# Nanobody edits against ribonuclease P protein

The target was the ribonuclease P protein component from Bacillota.

Target sequence: MLAKRYRLTKRGSFAYVYKKGETARGKHFTLVFVRGKDAPRIGVSVGNKVGHAVVRNKLKRRIRAVIGSKIRAIKPCQAIVAAKKDAAGLTFAEVESEICSLIAKSNLAIDEKKD

Starting nanobody, numbered sequentially along the chain: QVQLQESGGGLVQPGGSLRLSCAASGSKFKVLFMGWYRQAPGKQRELVAAITSYGTTDYADSVKGRFTISRDNAKNTVYLQMNSLKPEDTAVYYCTAFIRRRGRFYWGQGTQVTVSS

Predicted starting complex, target first:
Amino acid sequence: MLAKRYRLTKRGSFAYVYKKGETARGKHFTLVFVRGKDAPRIGVSVGNKVGHAVVRNKLKRRIRAVIGSKIRAIKPCQAIVAAKKDAAGLTFAEVESEICSLIAKSNLAIDEKKD
Amino acid sequence: QVQLQESGGGLVQPGGSLRLSCAASGSKFKVLFMGWYRQAPGKQRELVAAITSYGTTDYADSVKGRFTISRDNAKNTVYLQMNSLKPEDTAVYYCTAFIRRRGRFYWGQGTQVTVSS
């Protein structure tokens, strides 16, 4: 589950991120993002090519659950996780791994010092 | 306690090769993602190569065709074979891993790679 305070809302924020954002591409997802100063705000985009409404909504919930479990590891940003047409066939673990890879590729992973 | 231990850095001439290794201790934990970052002085840390637990790899454009990432899931160890090294590859190389149980990324101390004539 992704708490409301971490969700990207529709006040043109999707359009802004798509227009100004950097892009990290994966096999089944694309992350489009703009660095920010506030806590991360993450949107999810699952287009009609992925499947029917039930399939799309299930995938959206899964993506939000994955992001929610990792929100404390993400640097301030506005970002969109956009699913590709084959993403609905992935297991939860596969979605999780690919989203982690995109966060790292985007240089949005928080660097925690051990010392 | 999760710890990442890098090894294999050093000084090499242009065109040479190095192989980096990184083991993640704390063997109870599922490691979903392992990767290598590098940071040159005055620059931002950049992802060089990454590999998922399912074997999917990704590379920075600047190293494609020269670097190869691999992992041994049983040992939670990731390797970076670096061939055809160039002076611009000079940096501190950091291992990173995402541990599912902890919900966060872990970083190693770094190993210096220097490519100089």

All structures and binding outcomes here came from a structure prediction model, and none was measured in an assay.

## Y54L

The nanobody's Y54, in CDR2, packed against the target's helical residues A93, E94 and S97. With leucine there, computed binding went up, and Y54L became the baseline. L54 kept A93 and E94 but lost S97. The gain did not come from extra contacts, so a compact aliphatic side chain may simply have fitted this helix face better than a ring.

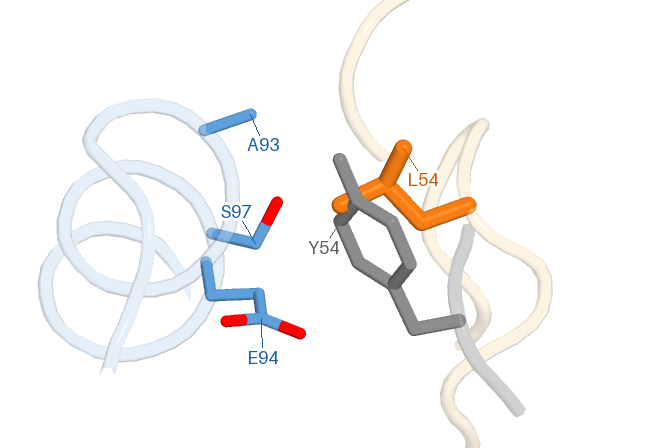
Y54L beside target A93, E94 and S97, with the old side chain gray, the new one orange and target residues blue. Dashes in these pictures mark polar contacts in a single prediction; the text counts only contacts that most of the models share.

## L32V/L54F

In CDR1, L32 touched target E96, while L54 lay against target A93 and E94. Changing both left predicted affinity about the same, so the baseline stayed. V32 reached S97 as well as E96, and F54 kept leucine's partners. Elsewhere, binder L47 picked up target A104 and binder F105 lost target C100. Either both edits were neutral or their effects cancelled.

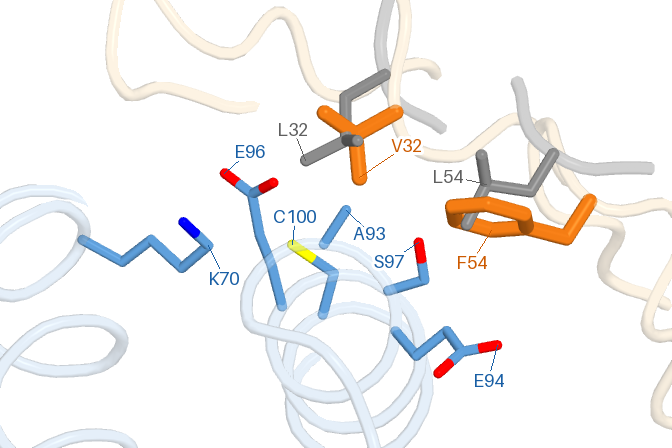
L32V/L54F with target K70, A93, E94, E96, S97 and C100.

## F33V/R104N

F33 in CDR1 covered target C100, S101 and A104, and R104 in CDR3 formed a salt bridge with target E112. The variant was predicted to bind much more weakly and was dropped. The model could not place it reliably. Valine may have been too short for the helix, and asparagine lacked the charge for a salt bridge, but the two effects could not be separated.

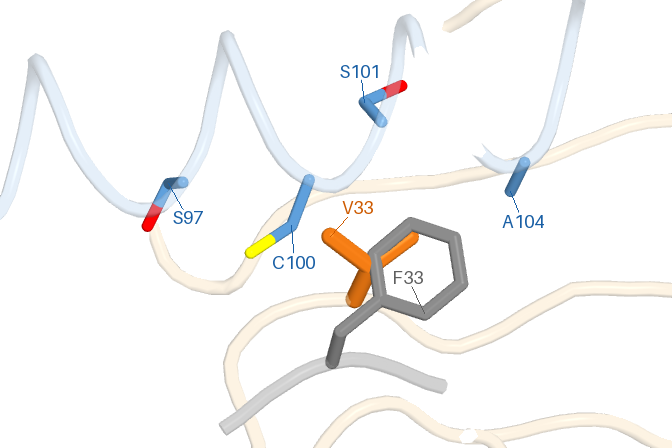
F33V with target S97, C100, S101 and A104.

## R104L

This edit changed only the arginine paired with E112, in a loop of the target. Computed binding fell sharply, and the baseline kept R104. No dependable pose emerged. Leucine could offer hydrophobic surface but no positive charge, which suggested that the ion pair helped anchor CDR3.

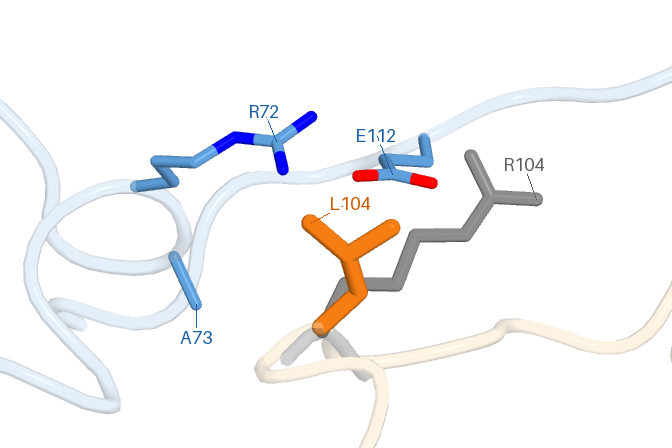
R104L near target R72, A73 and E112.

## L54R/F98I

L54 rested on target A93 and E94, and F98 in CDR3 on target K70 and C100. Predicted affinity was far lower for the pair, which was discarded. The binding mode became uncertain. Although E94 was a possible partner for arginine, the variant gave up both leucine's fit and a broad aromatic surface, and either loss could have mattered.

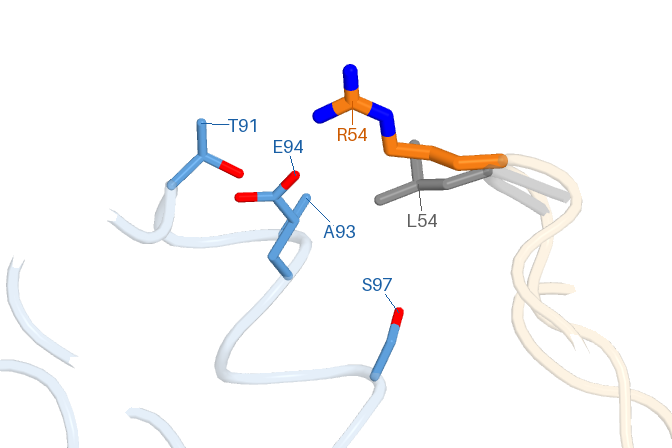
L54R by target T91, A93, E94 and S97, with the variant superimposed on the baseline's pose.

## L54F

Here phenylalanine alone replaced the leucine that touched target A93 and E94. Computed binding went down, so L54 stayed. F54 held only A93. Both tyrosine and phenylalanine had now done worse than leucine, consistent with a rigid ring fitting less well. The result also hinted that L32V had offset this cost in the earlier pair.

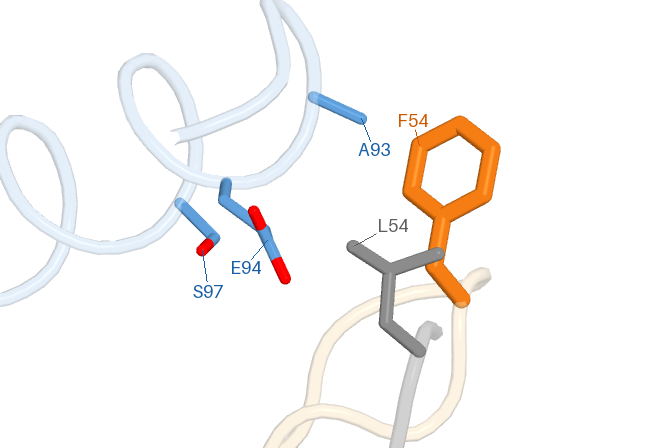
L54F against target A93, E94 and S97.

## L32P

Proline replaced the CDR1 leucine that lay on target E96. Predicted affinity hardly moved, and the edit was not kept. P32 still touched E96, while binder L47 gained target A104 and binder R100 lost its packing on E96. This modest contact apparently did not need a full leucine side chain.

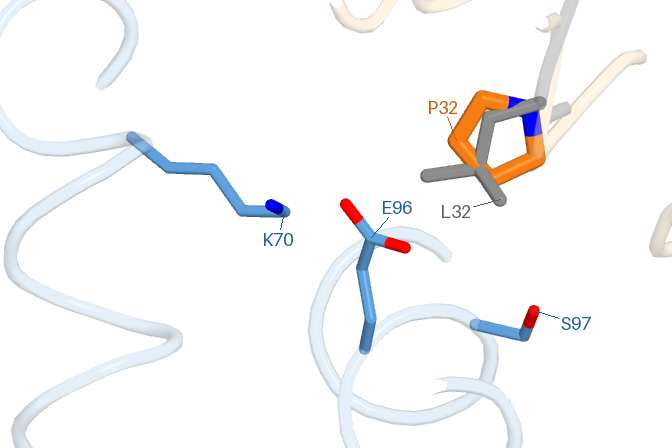
L32P with target K70, E96 and S97.

## F33V/F98Y

These phenylalanines both touched target C100, with F33 also on target S101 and A104, and F98 on target K70. The variant was predicted to bind far more weakly and was set aside. Its placement was unreliable. F33V had now appeared in two large losses, making the short valine a suspect, though it was never tested alone.

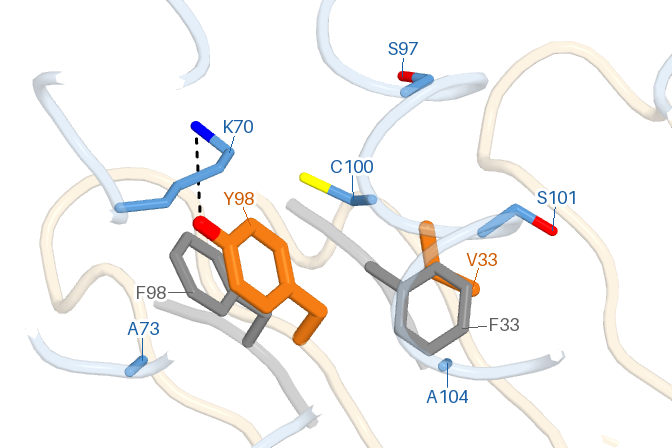
F33V/F98Y around target K70, A73, S97, C100, S101 and A104.

## L32A/F105M

L32 touched only target E96, whereas F105 in CDR3 sat in a hydrophobic patch formed by target A73, C100, I103, A104 and A109. Computed binding dropped steeply, leaving the baseline in place. The model found no convincing complex. Since position 32 had tolerated proline, swapping the ring for a flexible methionine seemed the likelier cause.

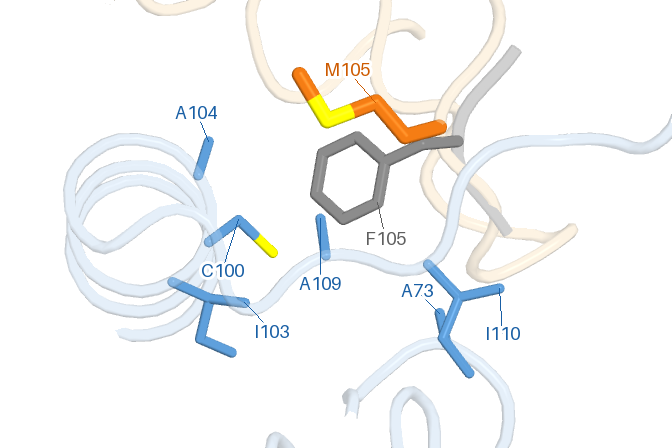
F105M among target A73, C100, I103, A104, A109 and I110.

## F105L

This edit changed only the ring in that hydrophobic patch. Predicted affinity was much lower, and F105 was retained. The leucine variant had no trustworthy pose. Hydrophobicity alone was apparently insufficient, and the patch probably needed the size and flat shape of phenylalanine.

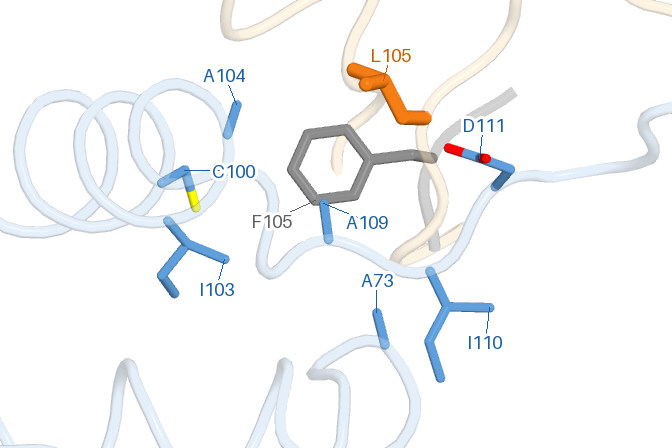
F105L among target A73, C100, I103, A104, A109, I110 and D111.

## F33Y/R100S

F33 lay on target C100, S101 and A104, and R100 in CDR3 made a salt bridge with target E96. Together the edits sent computed binding far down, and neither was kept. The pose was again in doubt. The added hydroxyl may have crowded the helix, or serine's inability to pair with E96 may have been enough.

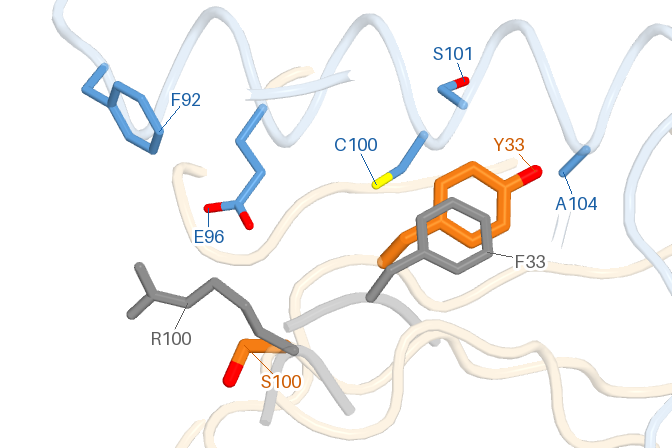
F33Y/R100S with target F92, E96, C100, S101 and A104.

## F33L/T56L

F33 covered target C100, S101 and A104, while T56 in CDR2 had no consistent contact with the target. This variant was predicted to bind much more tightly and became the baseline.

L33 kept all three partners, and L56 reached target E98, probably using the nonpolar stem of the glutamate. Binder T52 also gained a hydrogen bond to target S97, while binder F105 lost target C100. CDR2 seemed better seated along the helix, although this variant alone could not divide the credit between the edits.

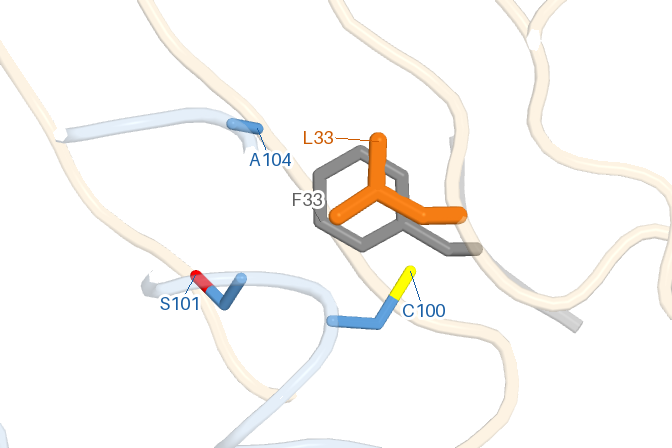
F33L against target C100, S101 and A104.

## R104L

On the new baseline, R104 still formed its salt bridge with target E112. Leucine made predicted affinity far lower and was rejected. It only grazed target A73 and E112. Binder F105 gained target A104, but binder W107 lost a hydrogen bond to the backbone of target I110. The arginine probably helped hold this part of the nanobody against the target loop.

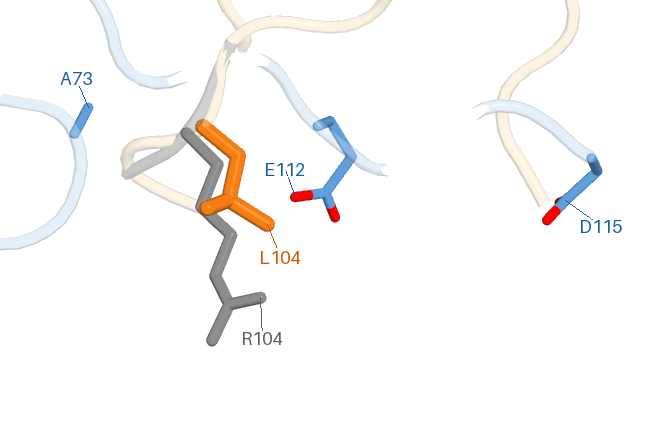
R104L near target A73, E112 and D115.

## D58T

D58 in CDR2 packed on target K105 and formed a salt bridge with it. Computed binding went up with threonine, and D58T joined the baseline. T58 merely brushed target S101 and K105, while framework L47 gained target A104.

The contacts did not clearly explain the gain. Possibly the ion pair had not repaid the cost of taking water away from the aspartate, or the change let the framework settle closer.

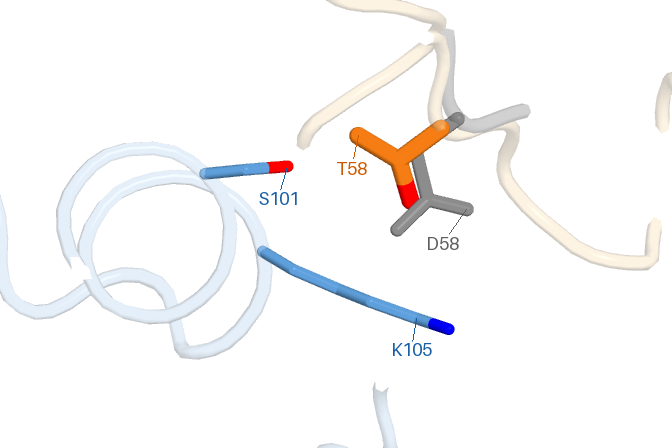
D58T beside target S101 and K105.

## F98Y

This edit added a hydroxyl to the CDR3 ring that lay on target K70 and C100. Predicted affinity was essentially unchanged, so F98 stayed. Y98 kept both contacts and added a hydrogen bond to the backbone of target S69, which may only have replaced a bond to water. This tolerance pointed further toward F33V in the earlier pair, though the baseline had since changed.

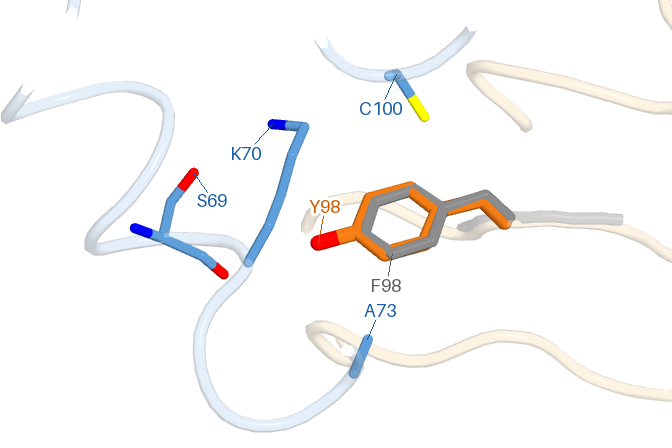
F98Y with target S69, K70, A73 and C100.

## R104E/F105V

By now R104 made only light contact with target A73 and E112, while F105 packed on target A73, I103 and A109. The variant was predicted to bind much more weakly and was not carried forward.

The nanobody shifted on the target. E104 had no lasting contact, and V105 just skimmed target A73 and I110. Binder F98 traded target K70 for A104, and binder R100 lost its packing on target E96. Repulsion from E112 and an underfilled hydrophobic patch were both plausible causes.

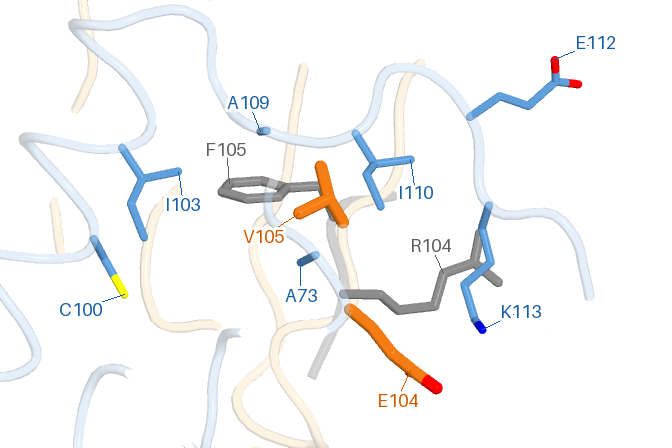
R104E/F105V with target A73, C100, I103, A109, I110, E112 and K113.

## L56T

This edit returned L56, which rested on target E98, to the starting threonine. Computed binding went down a long way, so leucine stayed. T56 no longer engaged the target. Binder T52 lost its hydrogen bond to target S97 and binder L54 lost its packing there, although binder R104 gained packing on target E112.

L56 thus appeared to steady its CDR2 neighbors as well as making its own contact. It probably supplied much of the gain from F33L/T56L, while the contribution of F33L remained unknown.

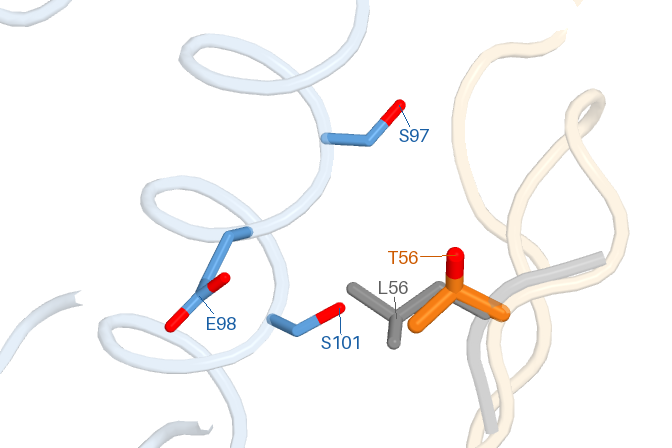
L56T by target S97, E98 and S101.

## L54H/F105E

L54 now packed on target A93, E94 and S97, and F105 on target A73, I103 and A109. Predicted affinity was far lower, and the baseline stood. The model gave no reliable arrangement. A carboxylate in the hydrophobic patch was probably costly, and histidine put a ring where leucine had done best, but neither edit was isolated.

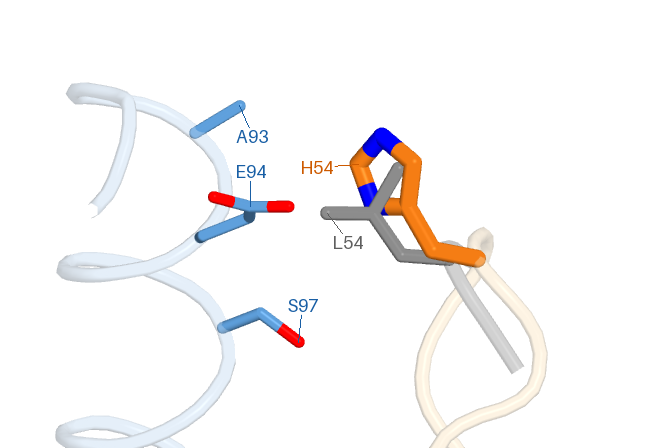
L54H by target A93, E94 and S97, with the variant overlaid on the baseline's pose.

## The final design and what the predictions favored

The best design was F33L/Y54L/T56L/D58T. It was predicted to bind much more tightly than the start, with a confidently modelled interface.

Final sequence: QVQLQESGGGLVQPGGSLRLSCAASGSKFKVLLMGWYRQAPGKQRELVAAITSLGLTTYADSVKGRFTISRDNAKNTVYLQMNSLKPEDTAVYYCTAFIRRRGRFYWGQGTQVTVSS

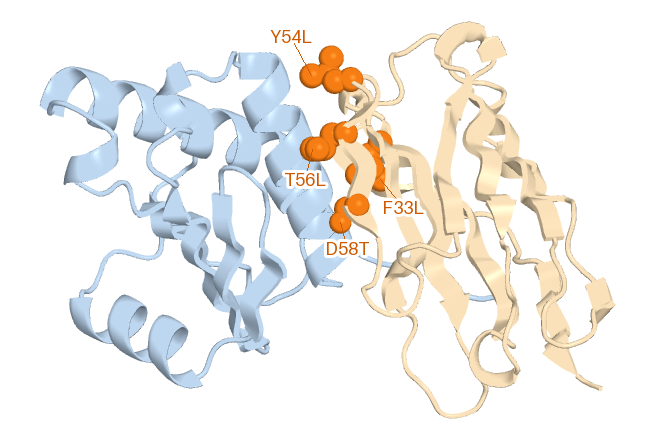
The final complex, with the target pale blue, the nanobody pale orange and side chains that differ from the start as orange spheres.

Along the target helix from A93 to E98, the predictions favored leucines at binder positions 54 and 56, with T52 hydrogen bonding to target S97. At binder 58, neutral threonine beat aspartate despite the lost salt bridge. Binder 33 accommodated leucine or phenylalanine over target C100, binder 98 took either phenylalanine or tyrosine, and binder 32 tolerated some variation.

In CDR3, the predictions favored F105 on target A73, I103 and A109, and arginine at 104 near target E112, even though that contact was faint in the final model. Binder R100 kept its salt bridge to target E96 but was never edited alone. The untested framework residues Y37, L47 and W107 completed the interface at target A104, K105, I110 and D111.

The edits to avoid on these predictions were rings at binder 54, a return to threonine at 56, loss of the positive charge at 104, and smaller or charged replacements for F105. Valine at 33 was also suspect, though only from paired edits.